Design review of a minibinder against a DUF2508 family protein

A phenylalanine on a helix stood at the center of the site on this target, a DUF2508 family protein from a Bacillota bacterium. Around it lay aliphatic side chains, a short loop and a rim of charged residues. The starting binder, 72 residues long, met this surface mainly through its first two helices.

Target sequence: MFAATKNKDRSWDRKIDDQTEHKEIQVLYKLVNQARDQWQLAREYFEFVKDPELVDLAINNLEAAERRYNYLLKQLREE

Starting binder sequence: MSPEELEEIRRRLMRLIGEKIEAVLRQLAAAPDDSERRVELEAEKEVLRQFAKMVQPSDSLALFMAVYAALQ

Nothing here was measured: the structures were computed, and every judgment of binding was drawn from them.

In the starting model, the binder's M14, I17, I21 and A52 gathered around that phenylalanine, the target's F46. Helix 1 of the binder stretched from the target's K50 and E47 to its W39 and E63, while helix 2 lay over the target's V55, D56 and I59. At each step, a script made an edit to the running best.

1. For the L25T variant, predicted binding to the target deteriorated sharply. The binder's L25, on helix 1, had rested against the target's E63, and with threonine the binder could not be placed reliably. Threonine is shorter, more polar and less suited to a helix, so the cause may have been lost packing or a weakened helix. The starting design remained the running best.

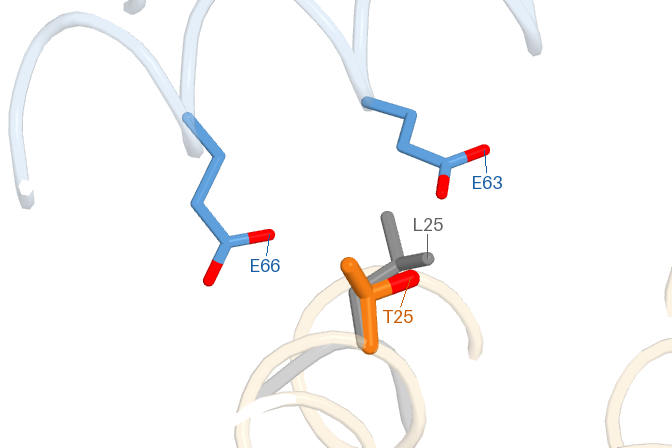
L25T is overlaid on the earlier design's pose, with the old side chain in gray, the new one in orange and the target's E63 and E66 in blue. These views use one predicted model apiece and draw its polar contacts as dashes; the text counts only contacts that most of the models share.

2. Q56R was a probable improvement in modelled binding. On helix 2, the binder's Q56 had hydrogen bonded to the backbone of the target's V49 and K50 and lain against those residues and V55. Arginine kept the packing and the bond to V49, lost the bond to K50 and reached the target's P52. The wider coverage may have outweighed the cost of a positive charge near K50. The edit was carried forward.

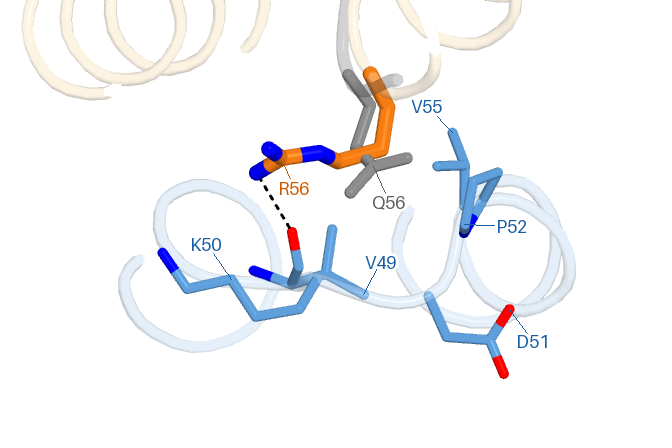
Q56R is shown with the target's V49, K50, D51, P52 and V55.

3. R49K gave a much worse predicted binder. On helix 2, lysine preserved the arginine's salt bridge to the target's D56 and its contact with I59, but not its hydrogen bond to N60. Elsewhere, the binder's L25 and R26 lost contacts with the target's E66, and its R56 left P52, although its I21 gained the target's F46 and its E22 bonded to W39. Arginine's branched tip may have steadied this particular pose through N60. The edit was dropped.

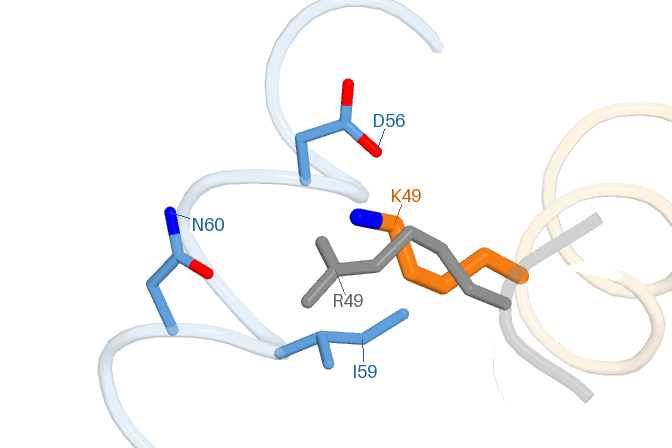
R49K is shown with the target's D56, I59 and N60.

4. For the R11N variant, binding was predicted to weaken greatly. The binder's R11, on helix 1, had lain across the target's E47 and F48 and formed a salt bridge with E47. The short, neutral asparagine touched only F48. Losing both reach and charge at E47 was the likely cause, despite a new hydrogen bond from the binder's R56 to that residue's backbone. R11 was retained.

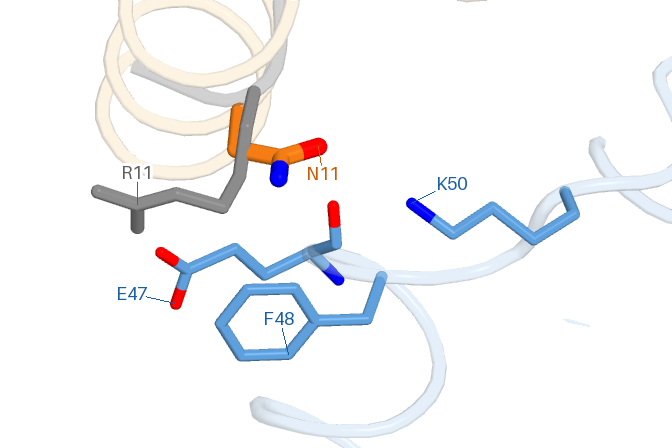
R11N is shown with the target's E47, F48 and K50.

5. K53A was a probable severe impairment of computed binding. The binder's K53, on helix 2, had leaned on the target's V55 and D56 and paired with the charge of D56. Alanine can supply neither that length nor that charge, which plausibly explained why no dependable binding pose emerged. K53 stayed.

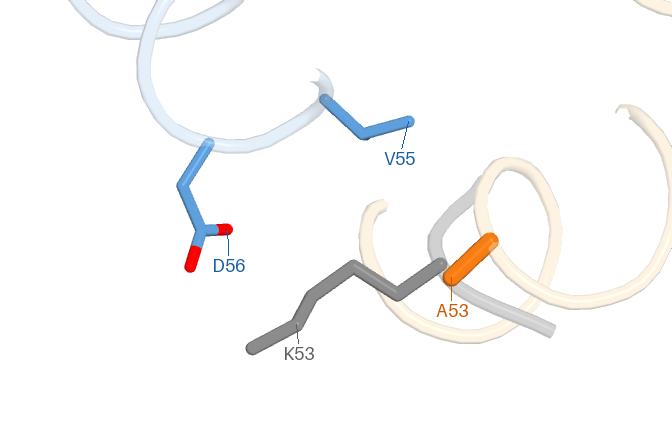
K53A is shown with the target's V55 and D56.

6. P57L made a far weaker binder in the prediction. In the loop after helix 2, leucine touched the target's P52 just as proline had, so the local contact did not explain the result. Farther away, the binder's I21 gained the target's F46, but its L25 left E66, its R49 lost the bond to N60 and its K53 no longer packed against D56. That suggested a shift in how the binder sat. The edit was discarded.

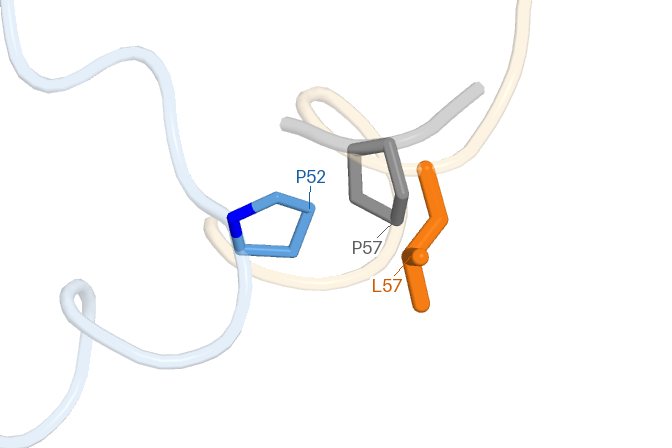
P57L is shown with the target's P52.

7. For the R56A variant, predicted binding improved. The binder's R56 had spanned the target's V49, K50, P52 and V55 and bonded to the V49 backbone, whereas alanine touched only K50. The binder's R10 now lay against K50 and hydrogen bonded to the backbone of the target's E47 and V49, while some helix 1 contacts with the target's L62 and E66 lapsed. Removing a bulky cation may have eased repulsion from K50 and made room for R10. This variant became the running best.

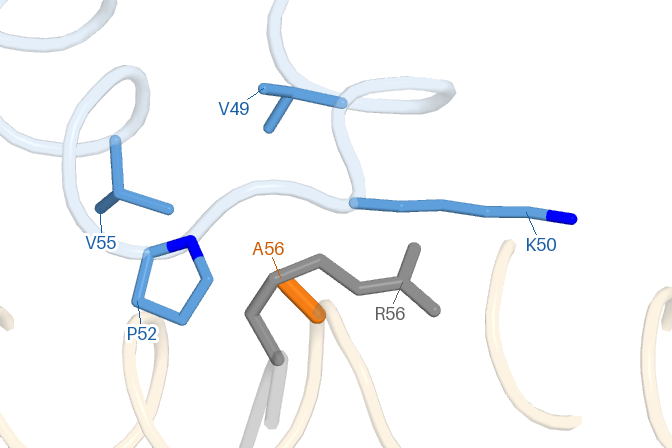
R56A is shown with the target's V49, K50, P52 and V55.

8. L25T, repeated on the new running best, was again a large predicted impairment. The binder's leucine had still been resting on the target's E63, and threonine again left the pose uncertain. The repetition suggested a problem with threonine at this helical position that did not depend on the residue at binder position 56. L25 was kept.

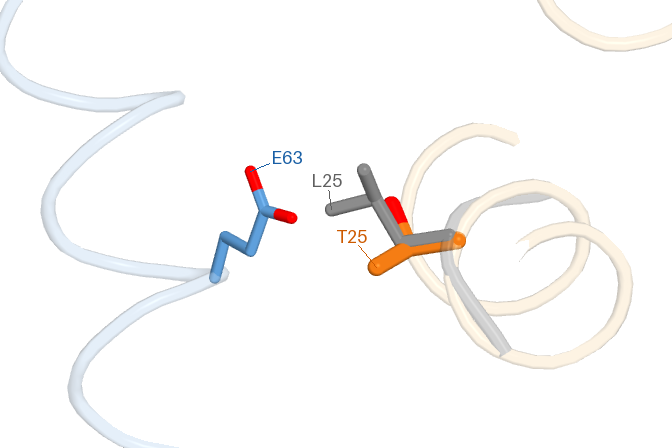
L25T is overlaid on the earlier design's pose beside the target's E63.

9. A29D brought no real change in expected binding. The binder's A29, on helix 1, had made no lasting contact with the target, and aspartate formed a salt bridge with the target's R67. An exposed ion pair at the edge of an interface often gains little over contact with water, which may have applied here. The edit was not adopted.

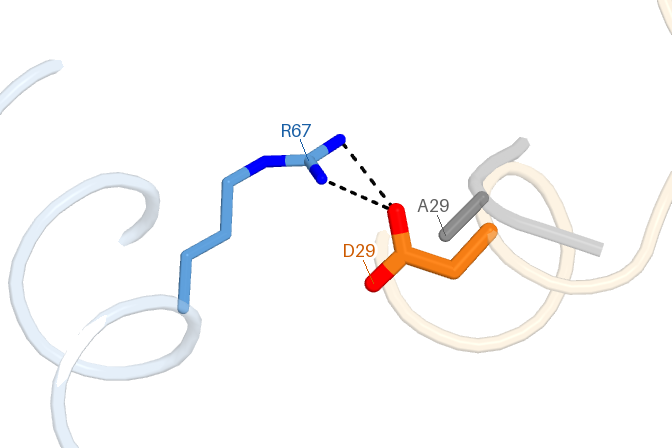
A29D is shown with the target's R67.

10. For the R26K variant, modelled binding persisted about unchanged. On helix 1, the binder's R26 had lain against the target's E66 in a salt bridge, while lysine only grazed it. That pairing therefore seemed to contribute little. The running best kept R26.

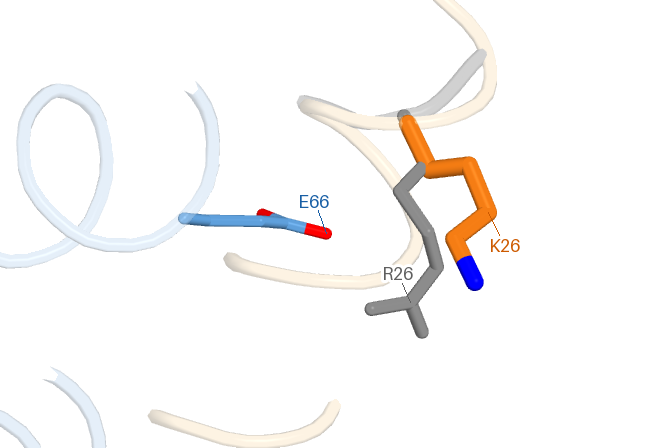
R26K is shown with the target's E66.

11. P57Y was a probable wash for predicted binding. Tyrosine maintained the binder loop's contact with the target's P52, though the binder's R10 lost its hydrogen bonds to the target's E47 and V49 backbone. Proline was apparently not essential here. Because leucine had been tried alongside R56 and tyrosine alongside A56, their different outcomes could not be assigned to the side chains alone. P57 remained.

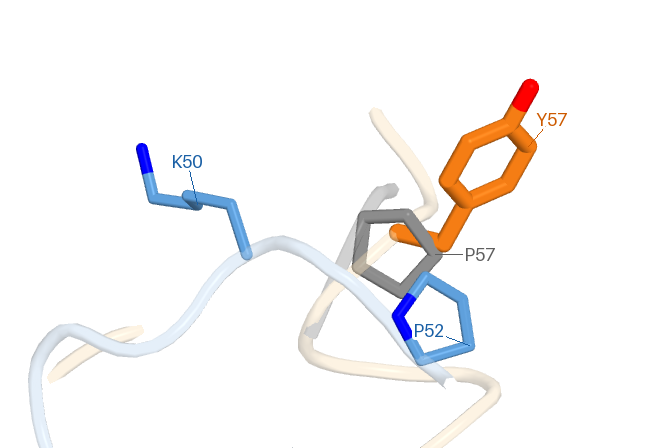
P57Y is shown with the target's K50 and P52.

12. E7D gave a binder of about the same computed strength. Early in helix 1, the binder's E7 had formed a salt bridge with the target's K50. The shorter aspartate held no consistent contact, and the binder's R10 again let go of the target's backbone. Neither interaction appeared necessary, which cast doubt on those hydrogen bonds as the source of the gain in step 7. The edit was set aside.

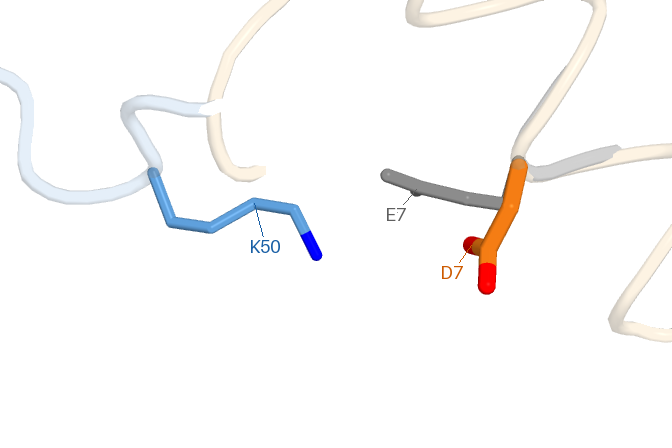
E7D is shown with the target's K50.

13. For the R49E variant, predicted binding fell steeply. The binder's R49 had paired with the target's D56 and rested on I59, and with glutamate no convincing complex was found. Placing a negative charge opposite D56 probably turned attraction into repulsion. The edit was rejected.

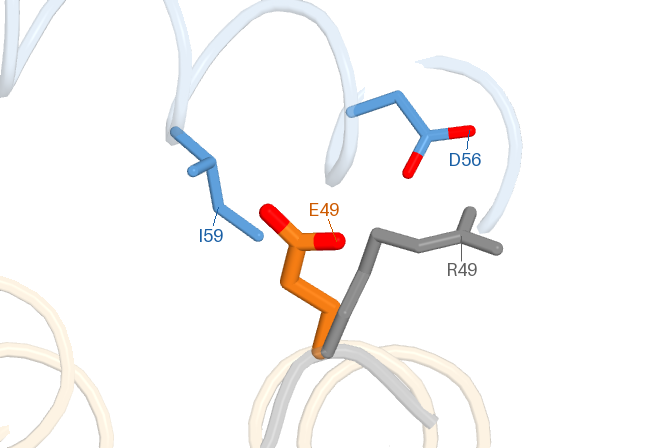
R49E is overlaid on the earlier design's pose beside the target's D56 and I59.

14. E22L came out as a likely wash in the prediction. On helix 1, the binder's E22 had hydrogen bonded to the target's W39 and lain against R43 in a salt bridge, but it also sat near the like-charged E66. Leucine instead packed against the target's R43, L62 and E66, while the binder's E19 and K45 formed salt bridges with the target's R43 and E63, respectively. These gains may have balanced the lost polar bonds. E22 was retained.

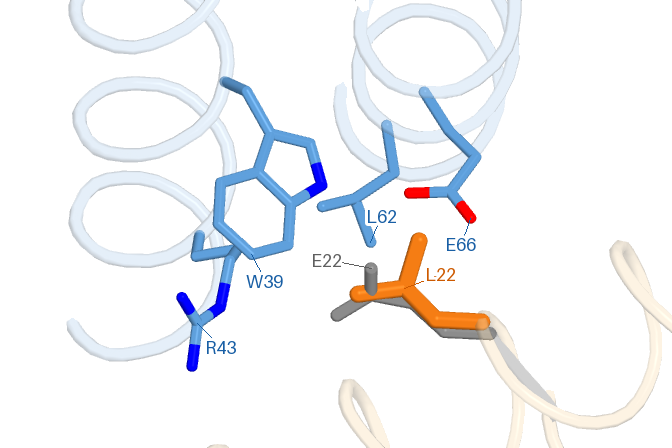
E22L is shown with the target's W39, R43, L62 and E66.

15. R49Q produced a much poorer predicted binder. Where the binder's arginine had engaged the target's D56 and I59, glutamine left no trustworthy pose. Since a neutral side chain also fared badly, avoiding repulsion seemed insufficient, and the position probably needed a positive charge. R49 stayed.

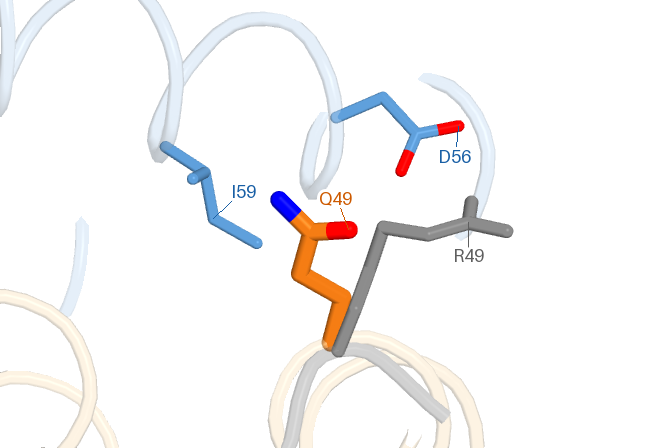
R49Q is overlaid on the earlier design's pose beside the target's D56 and I59.

16. For the R49K variant, now made alongside A56, expected binding held roughly steady. Lysine kept the salt bridge to the target's D56 and lay against D56 and I59, and the binder's A56 gained contact with the target's V49. Unlike in step 3, the arginine being replaced had no hydrogen bond to the target's N60, which may have been why lysine sufficed. The edit was not carried forward.

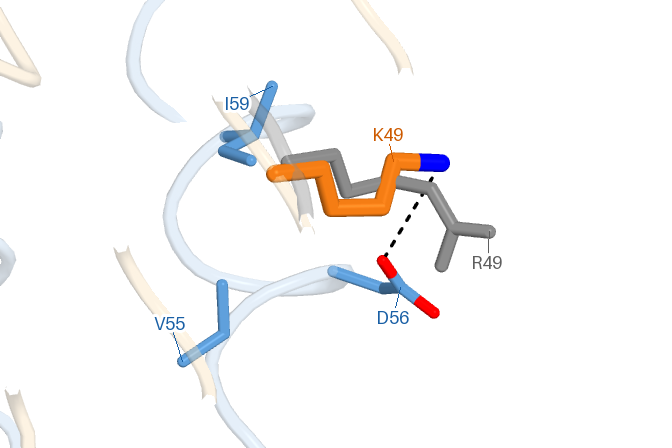
R49K is shown with the target's V55, D56 and I59.

17. E7A made no appreciable difference to predicted binding. Alanine gave up the salt bridge to the target's K50, and the binder's R10 lost its bonds to the target's E47 and V49 backbone. Together with step 12, this implied that binder position 7 needed neither glutamate's length nor its charge. The running best was unchanged.

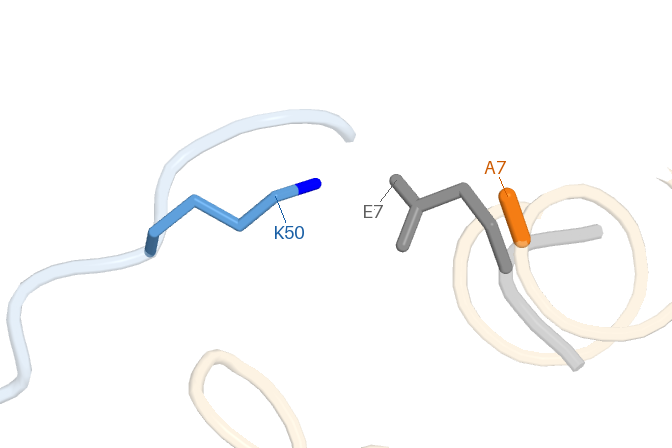
E7A is shown with the target's K50.

18. L25M was probably neutral for modelled binding. Methionine lay against the target's E63 as leucine had. The binder's K45 gained a salt bridge to E63, while its I21 slipped off the target's F46. Set beside the threonine results, this suggested that the position suited a longer, nonpolar residue that favors a helix. L25 remained.

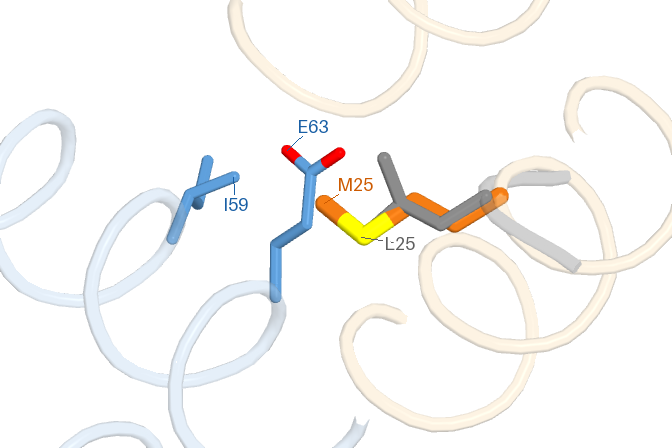
L25M is shown with the target's I59 and E63.

19. E22D yielded a worse predicted binder. Aspartate kept the hydrogen bond to the target's W39 and the salt bridge to R43, but packed against W39 instead of R43. The binder's K45 gained a salt bridge to the target's E63, and its R26 lost the one to E66, a loss tolerated in step 10. Both glutamate and leucine had packed against R43, so that contact, or aspartate's poorer fit in a helix, may have made the difference. The edit was dropped.

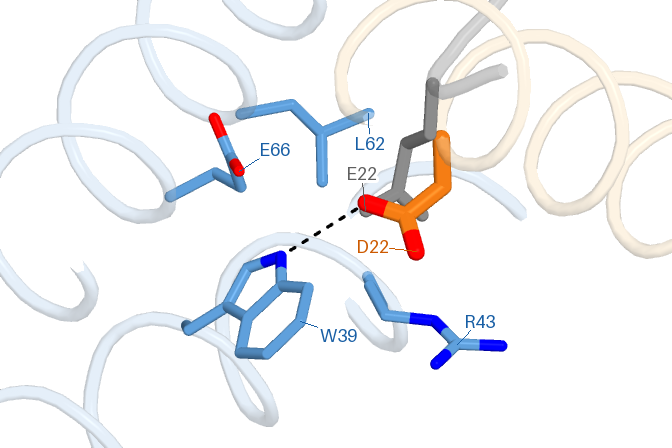
E22D is shown with the target's W39, R43, L62 and E66.

The best design overall came from step 7. It differed from the start only by Q56A, reached by way of arginine, yet it was predicted to bind far better, and its interface was modelled with confidence.

Final binder sequence: MSPEELEEIRRRLMRLIGEKIEAVLRQLAAAPDDSERRVELEAEKEVLRQFAKMVAPSDSLALFMAVYAALQ

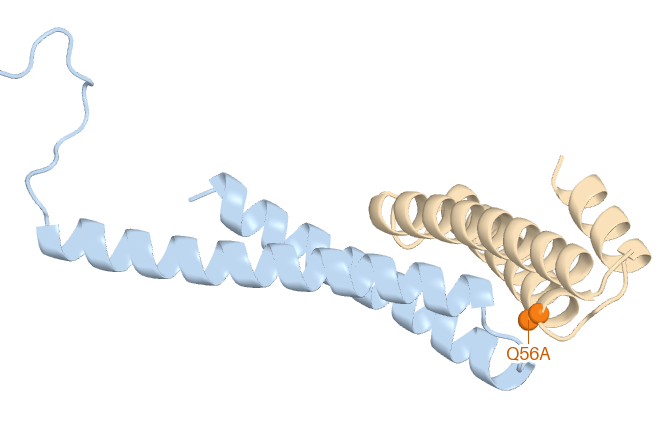
The whole final complex is shown with the target in pale blue, the binder in pale orange and the side chain changed by Q56A as orange spheres.

The predictions favored a binder that surrounded the target's F46 with nonpolar side chains and met the nearby acidic residues with long, positive ones. The binder's M14, I17, I21 and A52 formed the nonpolar center, although no step tested them. The clearest preferences were for the binder's R49 and K53 opposite the target's D56, its R11 beside the target's E47 and F48, and leucine or methionine at its position 25 against the target's E63. At binder position 56, facing the target's K50, alanine did better than arginine or glutamine. Binder position 22 accepted glutamate or leucine against the target's R43, and peripheral salt bridges from binder positions 7, 26 and 29 made little difference.

On the binder, the predictions disfavored a neutral or acidic residue at position 49, short uncharged replacements at 11 and 53, threonine at 25 and aspartate at 22. Lysine at 49 and leucine at 57 were both very costly alongside R56, and of these only lysine was retried, and tolerated, alongside A56.